# A nanobody against a glycoside hydrolase family 13 domain protein

A phenylalanine on a short loop was the most distinctive residue of this site on a bacterial glycoside hydrolase family 13 domain protein. It shared the surface with two tryptophans, a lysine and several acidic side chains. The structures described here were computed, and every verdict on binding was a prediction drawn from a modelled interface, not a measurement.

Target sequence: MAKKKMETGGKAKSAKNASAKKRVTFFMRAPEAKEVSVAGDFNGWDAKKHPMKLDKTGLWKKIVMVAPGRCEYKFLVDGDWALNPDTEETCTNEFGTENHVLEI

Starting nanobody: EVQLVESGGGLVQPGRSLTLSCAASGFDVRLYDSGWYRQAPGKQRELVAAISSNRTKYADSVKGRFTISRDNAKNSIYLQMNSLRPEDTALYYCAALDLSTKEIYWGQGTQVTVSS

The predicted pose of the binder on its target:
């Protein structure tokens, strides 16, 4: 008896589209800071996984590959959580404080 | 384990000030969002003030009178309450949010009573 052969097209194409990460540039102006990192849903809120790099203008940058969907994030500036005031997209968490939000 | 212990409540006359303190243990206050909630008799618990390192948020009813602060070296959160009014009478709770799990930890509360 012939059973179904393994499906070869549709699921693989859907999985590729669903798993395709998007290149996101994070930035934070903090010229006085000695260390800045970005953490959020994309890295399990691990403050150490995504250190950012400071350019000559005082702007910290990091490129992260982020899965499609809604992602909350925040910056760590010299060991303290912070929001980038130049980024308007935020949400209020259950506590009443704010996180940045990105939808892709 | 995570614990939050409030102190500084009491009975005060209207127009006076109080400072509430919250000693945290079992976690580093830098890695949590922190805040103060209050619950008056017969009412639901409401946010009074919240702090992350570079931002604070206040309920409209307390803006300009209350100030939340955090002392990372003492692992503590404070609420300075000035110009107290009878409607500020409530049980005040310290709270902390774990950003990764979305869990909120609560203290036992400290009573503030403002009576003329």
């Amino acid at each position: 008896m012939a059973k179904k052969k393994m499906e070869t097209g549709g699921k693989a194409k859907s999985a590729k589209n669903a798993s395709a990460k998007k290149r996101v540039t994070f930035f934070m102006r903090a010229p006085e800071a000695k260390e800045v990192s970005v953490a959020g849903d994309f890295n399990g809120w691990d403050a150490k996984k995504h250190p950012m790099k400071l350019d000559k203008t005082g702007l910290w940058k990091k490129i992260v590959m982020v899965a499609p969907g809604r992602c909350e994030y925040k910056f760590l500036v010299d060991g303290d959580w912070a929001l980038n005031p130049d980024t308007e997209e935020t949400c209020t968490n259950e506590f009443g404080t704010e996180n940045h939000v990105l939808e892709i | 384990e995570v614990q939050l212990v409030e102190s500084g409540g009491g009975l005060v006359q209207p127009g006076r000030s109080l400072t509430l303190s919250c000693a945290a243990s079992g976690f580093d206050v830098r890695l949590y969002d922190s805040g103060w909630y209050r619950q008056a008799p017969g009412k639901q618990r409401e946010l009074v003030a919240a702090i992350s390192s570079n931002r604070t948020k206040y309920a409209d009813s307390v803006k300009g009178r209350f100030t939340i602060s955090r002392d990372n070296a003492k692992n503590s959160i404070y609420l300075q309450m000035n110009s107290l009014r009878p409607e500020d009478t409530a049980l005040y709770y310290c709270a902390a949010l774990d950003l990764s799990t979305k869990e909120i930890y609560w203290g036992q509360g400290t009573q503030v009573t403002v009576s003329s």

Numbering runs sequentially along each chain and follows no antibody scheme.

At the start, target Phe95 lay among binder residues Asp33, Tyr37, Ala50, Ala95, Leu97 and Ile104. Of the binder's three recognition loops, CDR1 also reached target Lys74 and Trp81, CDR2 ran along target Asp80 to Leu83, and CDR3 extended to target Trp45. Each mutant was made from the working design, the best sequence up to that point, and its replacements were kept only if it came out ahead.

## CDR3 and the phenylalanine loop

The first mutant changed Ile104 to His in CDR3, and predicted affinity fell. Isoleucine had rested against target Glu94 and Phe95. A polar imidazole may have suited that spot less well, but the mutant could not be placed reliably on the target, so the cause remained uncertain.

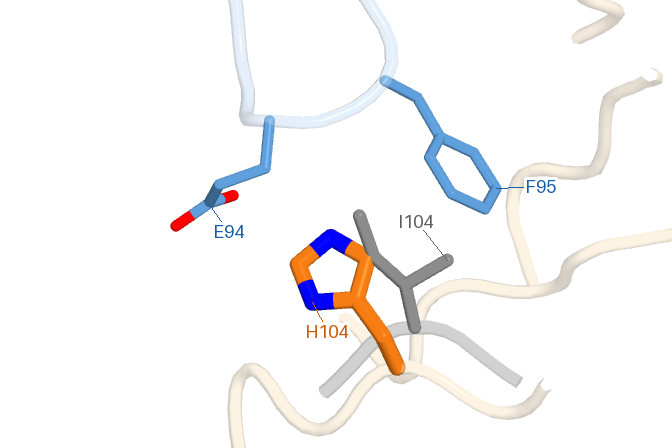
Ile104 to His beside target Glu94 and Phe95, with the old side chain in gray, the new one in orange and target residues in blue. In every panel, a dashed line is a polar contact in that particular model; some don't hold up in repeat predictions, and the text doesn't count them.

Changing Leu97 to Tyr, also in CDR3, brought a large predicted gain. Leucine had touched target Asn93 and Phe95, and tyrosine kept both while reaching Glu94. Binder Arg30, Leu31 and Leu47 also picked up contacts, although Asp33 lost its hydrogen bond to target Asn93. A broad ring with a polar tip probably suited a loop that was itself part aromatic and part polar. This mutant became the working design.

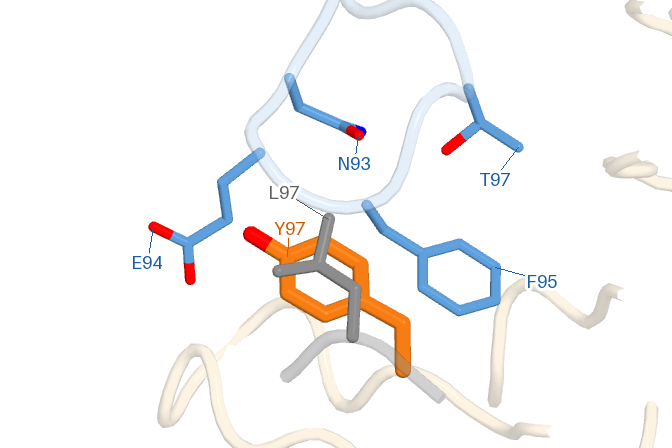
Leu97 to Tyr, with target Asn93, Glu94, Phe95 and Thr97.

## CDR1, CDR2 and the charged surface

The paired replacements Asp33 to Ala in CDR1 and Arg55 to Gly in CDR2 sent computed binding sharply down. Asp33 had formed a salt bridge with target Lys74 and a hydrogen bond with Thr97, while Arg55 had paired with target Glu98 and leaned on Leu83. No trustworthy arrangement emerged for the mutant. Losing these charge pairs was a plausible cause, though the cost of each was unknown.

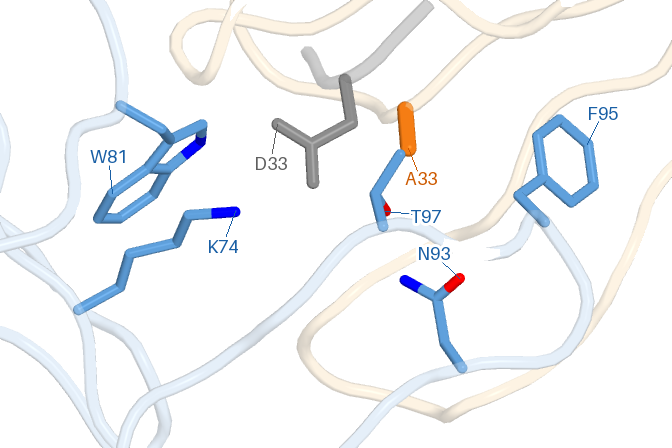
Asp33 to Ala, with target Lys74, Trp81, Asn93, Phe95 and Thr97.

With Ser53 to Gly and Arg55 to His, both in CDR2, predicted affinity rose. Glycine gave up serine's hydrogen bonds to the backbone of target Trp81, and histidine stayed on target Leu83 without the Glu98 salt bridge. The gains lay elsewhere: binder Arg30 paired with target Asp80, Ser52 met target Thr97, and Lys57 bonded to the backbone of target Gly96. Glycine's flexibility may have let the loops settle differently, but its effect was not isolated. Both replacements were carried forward.

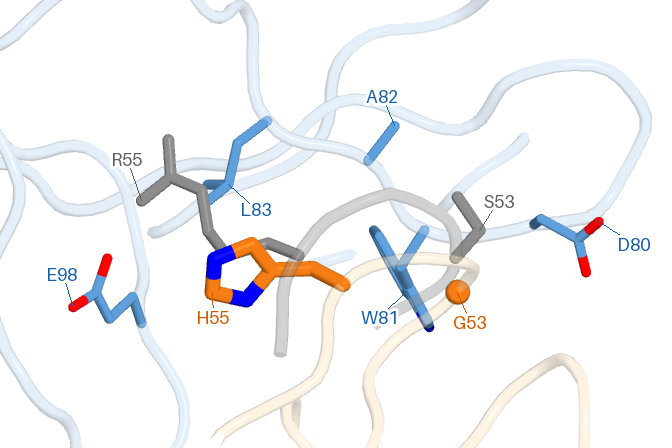
Ser53 to Gly and Arg55 to His, with target Asp80, Trp81, Ala82, Leu83 and Glu98.

## Around target Trp81 and Phe95

A mutant combining Leu31 to Phe in CDR1 with Ala95 to Tyr in CDR3 came out far behind in the prediction. Position 31 lost its backbone hydrogen bond to target Trp81, which the phenylalanine only grazed. The new tyrosine bonded to the backbone of target Phe95, but binder Asp33 left that residue and Arg30 lost its links to target Asp78 and Asp80. The added bulk, at either position, may have displaced CDR1.

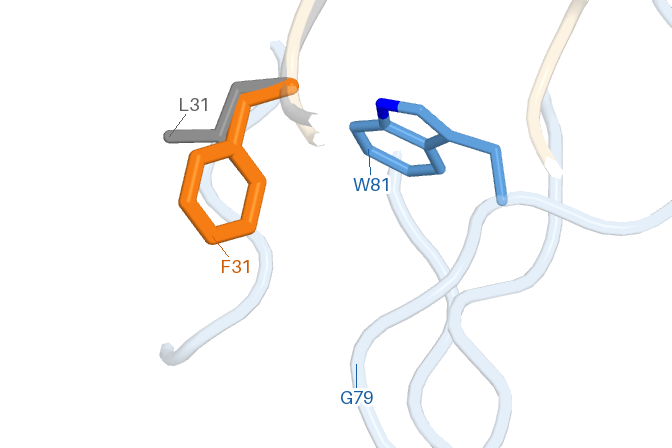
Leu31 to Phe near target Gly79 and Trp81, with the old binder laid onto the new pose.

Ser52 to Asp in CDR2, together with Tyr97 to Trp in CDR3, produced a large predicted loss. Aspartate turned serine's hydrogen bond with target Lys74 into a salt bridge but no longer touched target Thr97. Tryptophan held only target Phe95, whereas tyrosine had also covered Asn93 and by now hydrogen-bonded to Glu94. Binder Arg30 lost its salt bridge too. The new charge pair apparently could not offset these losses.

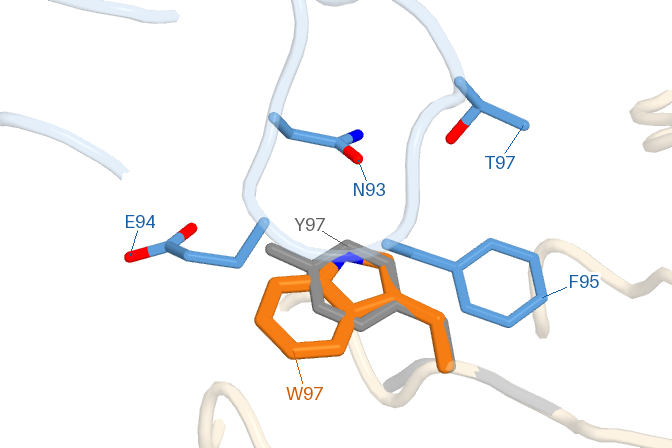
Tyr97 to Trp near target Asn93, Glu94, Phe95 and Thr97, with the old binder laid onto the new pose.

## Along CDR2 and across to CDR3

The single replacement Lys57 to Gln in CDR2 left computed binding about level, and lysine stayed. Glutamine preserved the hydrogen bond to the backbone of target Gly96 and dropped the one to Thr92. This suggested that neither the positive charge nor the Thr92 bond mattered much.

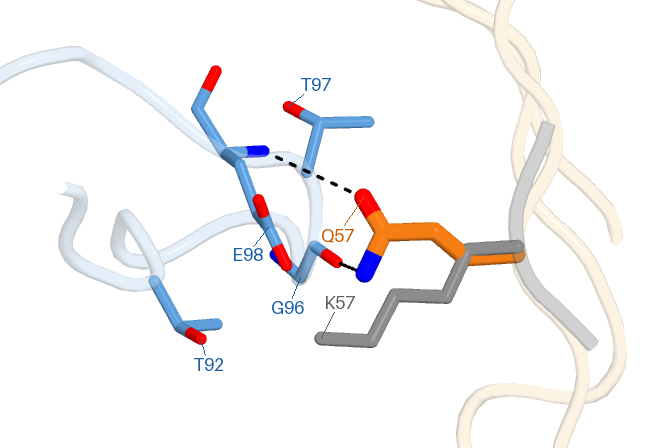
Lys57 to Gln, with target Thr92, Gly96, Thr97 and Glu98.

When Gly53 to Tyr in CDR2 was combined with Ser100 to Met in CDR3, predicted affinity fell. Tyrosine spread over target Val77, Asp80 and Ala82 and restored a backbone bond with Trp81, while methionine lay against target Trp45 as serine had. However, binder Arg30 lost its bonds to target Asp78 and Asp80, and Ser52 lost its bond to target Lys74. The wider contact seemed to come at the expense of more useful polar interactions.

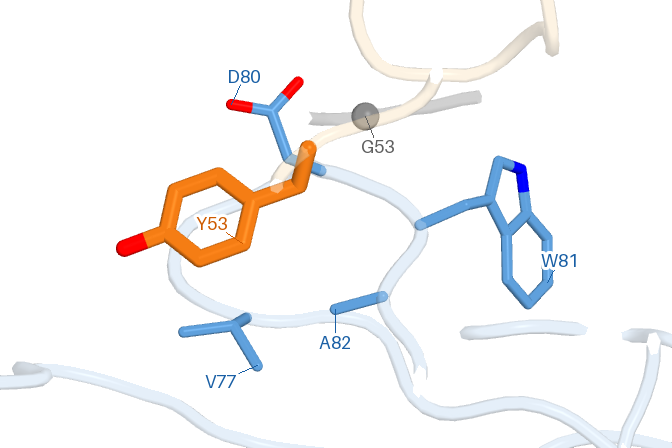
Gly53 to Tyr, with target Val77, Asp80, Trp81 and Ala82.

Pairing Ser52 to His with Tyr97 to Trp drove computed binding far down. Histidine kept the hydrogen bond to target Lys74 and reached Leu83 and Glu98. This time tryptophan covered target Asn93, Glu94 and Phe95, but the hydrogen bond to Glu94 was again missing, as was the salt bridge from binder Arg30. Tryptophan was the common suspect in both mutants that carried it, though it was never tested alone.

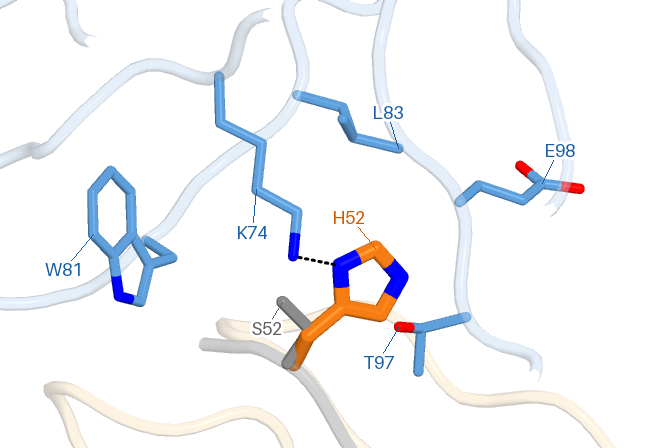
Ser52 to His, with target Lys74, Trp81, Leu83, Thr97 and Glu98.

His55 to Arg in CDR2 with Ile104 to Ala in CDR3 made no clear difference to predicted affinity, and neither was kept. Arginine regained the salt bridge to target Glu98, and binder Lys102 found one with target Asp41. Alanine lost isoleucine's contact with target Phe95. Gains and losses may have cancelled, or each may have been small.

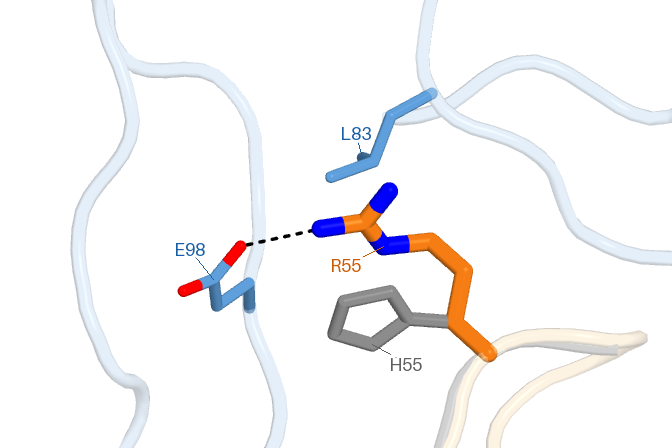
His55 to Arg near target Leu83 and Glu98, with the old binder laid onto the new pose.

## The pocket for target Phe95

Two CDR1 replacements, Leu31 to Met and Gly35 to Glu, gave a large predicted loss. Methionine retained the backbone bond to target Trp81 and added contact with Leu76. Glutamate pressed against target Phe95, which glycine had only brushed, while binder Tyr37 no longer lay against that residue and Arg30 lost its salt bridge. A carboxylate is costly to bury beside a nonpolar ring, making glutamate the likelier cause, though an unproven one.

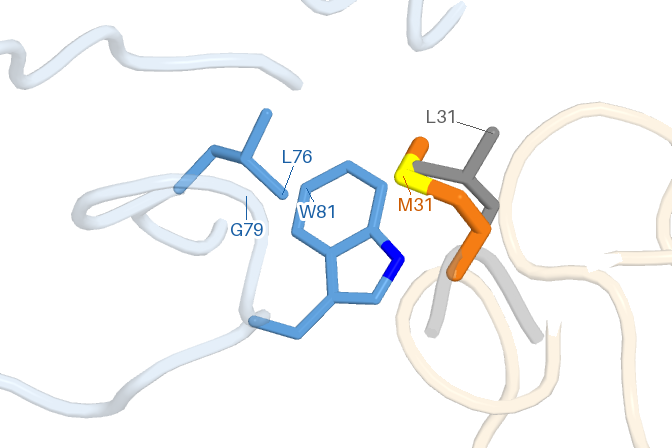
Leu31 to Met, with target Leu76, Gly79 and Trp81.

Tyr97 to Lys, made alone in CDR3, lowered predicted affinity steeply. Lysine formed a salt bridge with target Glu94 and still touched Phe95, but it no longer covered Asn93. In the binder's framework, Tyr37 shifted its hydrogen bond from the backbone of target Phe95 to that of Glu94, and Leu47 left target Gly96. A complementary charge was evidently a poor substitute for the tyrosine's shape.

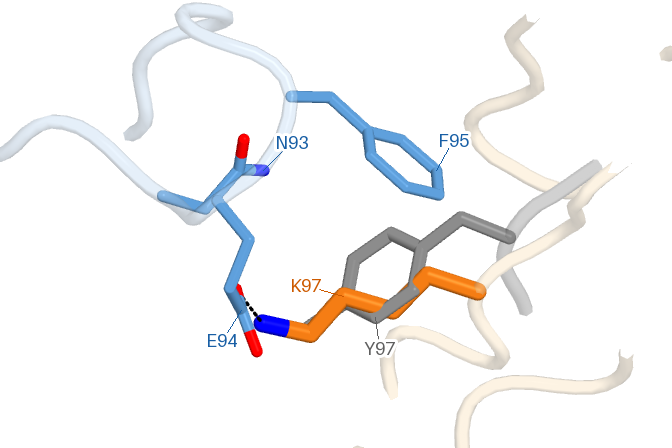
Tyr97 to Lys, with target Asn93, Glu94 and Phe95.

## Target Trp45 and the surface facing CDR2

The mutant carrying His55 to Arg in CDR2 and Ser100 to Ala in CDR3 came out ahead in the prediction. Arginine lay on target Leu83 as histidine had, this time without a Glu98 salt bridge. Alanine kept the contact with target Trp45, and neighbouring binder Leu99 gained a backbone hydrogen bond to that tryptophan. A methyl group may have seated CDR3 better against the indole, although neither replacement could be credited alone. Both entered the working design.

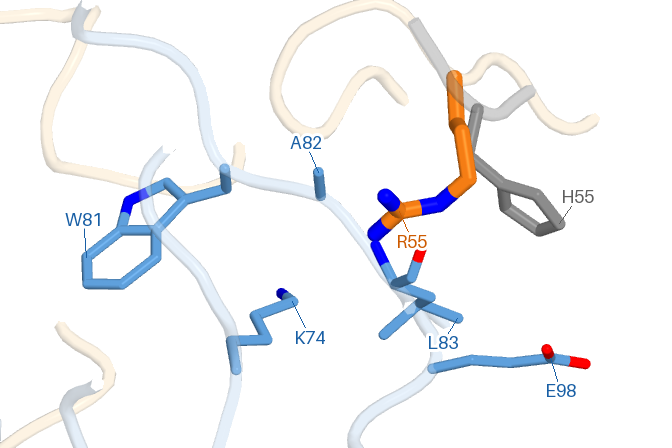
His55 to Arg, with target Lys74, Trp81, Ala82, Leu83 and Glu98.

After Asn54 to Arg in CDR2, computed binding was essentially unchanged, so asparagine remained. It had made only glancing contact with target Asp80 and Trp81, whereas arginine formed a salt bridge with Asp80. That carboxylate already had a partner in binder Arg30, which may explain why another added little.

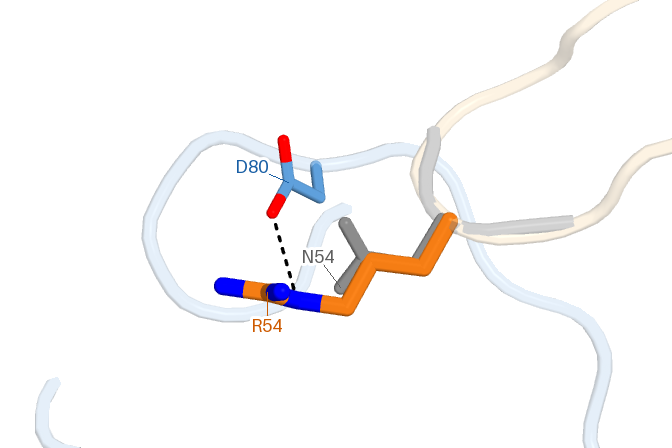
Asn54 to Arg, with target Asp80.

Ser52 to Trp and Lys57 to Tyr, both in CDR2, put the next mutant far behind in the prediction. Tryptophan still touched target Thr97 but lost the hydrogen bond to Lys74. Tyrosine gave up the bond to target Gly96 and found no lasting partner, and binder Ala100 came away from target Trp45. The large rings probably fitted poorly where polar side chains had made specific bonds.

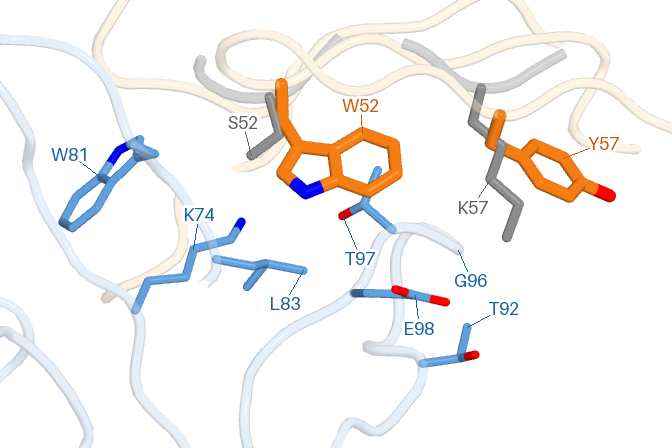
Ser52 to Trp and Lys57 to Tyr, with target Lys74, Trp81, Leu83, Thr92, Gly96, Thr97 and Glu98.

## The target loops facing CDR3 and CDR1

With Tyr97 to Leu and Asp98 to Ile in CDR3, predicted affinity fell a long way. Leucine touched target Asn93 and Phe95 but missed Glu94, and binder Tyr37, Leu47 and Leu99 each lost an interaction. Neither residue at binder position 98 engaged the target steadily. The earlier gain from Leu97 to Tyr pointed to its reversal as the main cause, although isoleucine could have altered the loop's shape.

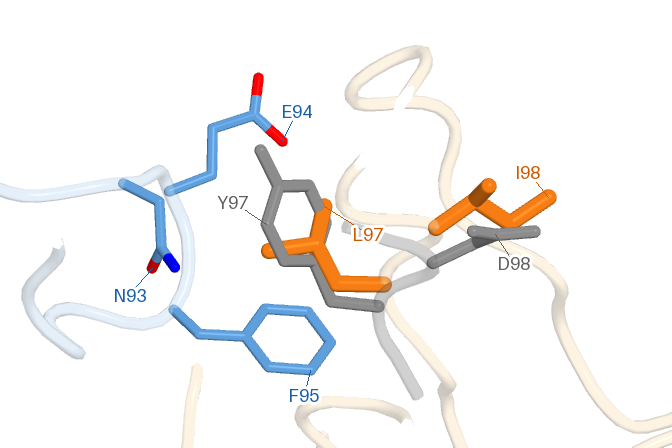
Tyr97 to Leu and Asp98 to Ile, with target Asn93, Glu94 and Phe95.

Arg30 to Leu with Gly35 to Tyr, both in CDR1, caused a large predicted loss. Arginine had bonded to the backbone of target Asp78 and Gly79 and paired with Asp80, whereas leucine only skimmed that region. Tyrosine made hydrogen bonds to target Asn93 and Thr97 and touched Phe95, but binder Asp33 and Tyr37 no longer rested against that phenylalanine. The lost polar anchor, a crowded pocket or both could have been responsible.

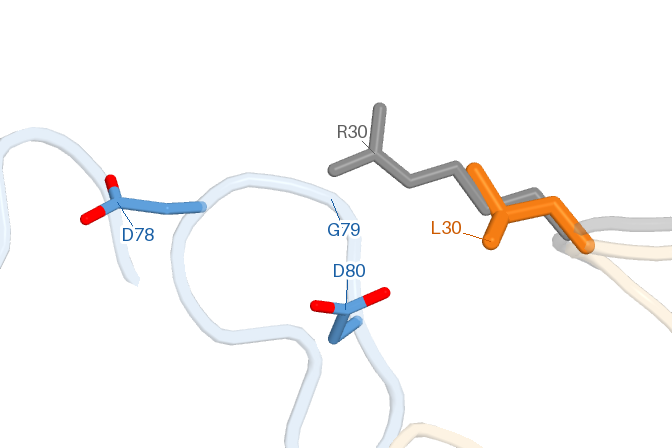
Arg30 to Leu, with target Asp78, Gly79 and Asp80.

## The whole interface

The best design overall differed from the start by Ser53 to Gly, Leu97 to Tyr and Ser100 to Ala, with position 55 back at arginine. Its predicted affinity was far above that of the start, and its interface was modelled with confidence.

Final nanobody: EVQLVESGGGLVQPGRSLTLSCAASGFDVRLYDSGWYRQAPGKQRELVAAISGNRTKYADSVKGRFTISRDNAKNSIYLQMNSLRPEDTALYYCAAYDLATKEIYWGQGTQVTVSS

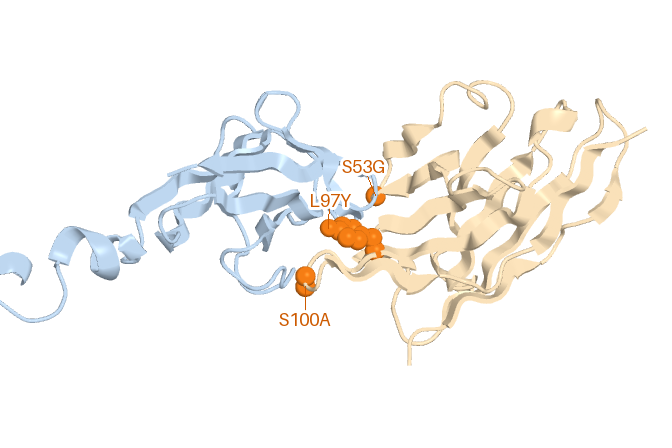
The final complex, with the target in pale blue, the binder in pale orange and side chains that differ from the start as orange spheres.

The predictions favored a binder that enclosed target Phe95 without crowding it. Tyrosine at binder position 97 had the clearest support, covering target Asn93 to Phe95 and hydrogen-bonding to Glu94. Leucine and lysine did far worse there, as did both mutants containing tryptophan. Binder Tyr37 and Ile104 helped line the pocket, and small residues at positions 35 and 95 appeared to leave room for the ring.

Around that pocket, the favored designs kept a polar network: binder Arg30 against target Asp78 to Asp80, binder Asp33 and Ser52 against target Lys74 and Thr97, and a hydrogen-bond donor at binder position 57 for target Gly96. The best also had a flexible Gly53, Arg55 on target Leu83, and nonpolar Leu99 and Ala100 on target Trp45. Most of these preferences rested on paired replacements and were therefore less certain.

The predictions argued against larger side chains at binder positions 31, 35, 52, 53 and 95, again only from paired replacements. Extra salt bridges did not by themselves raise computed binding, and a new contact was worth having only if it outweighed those it displaced.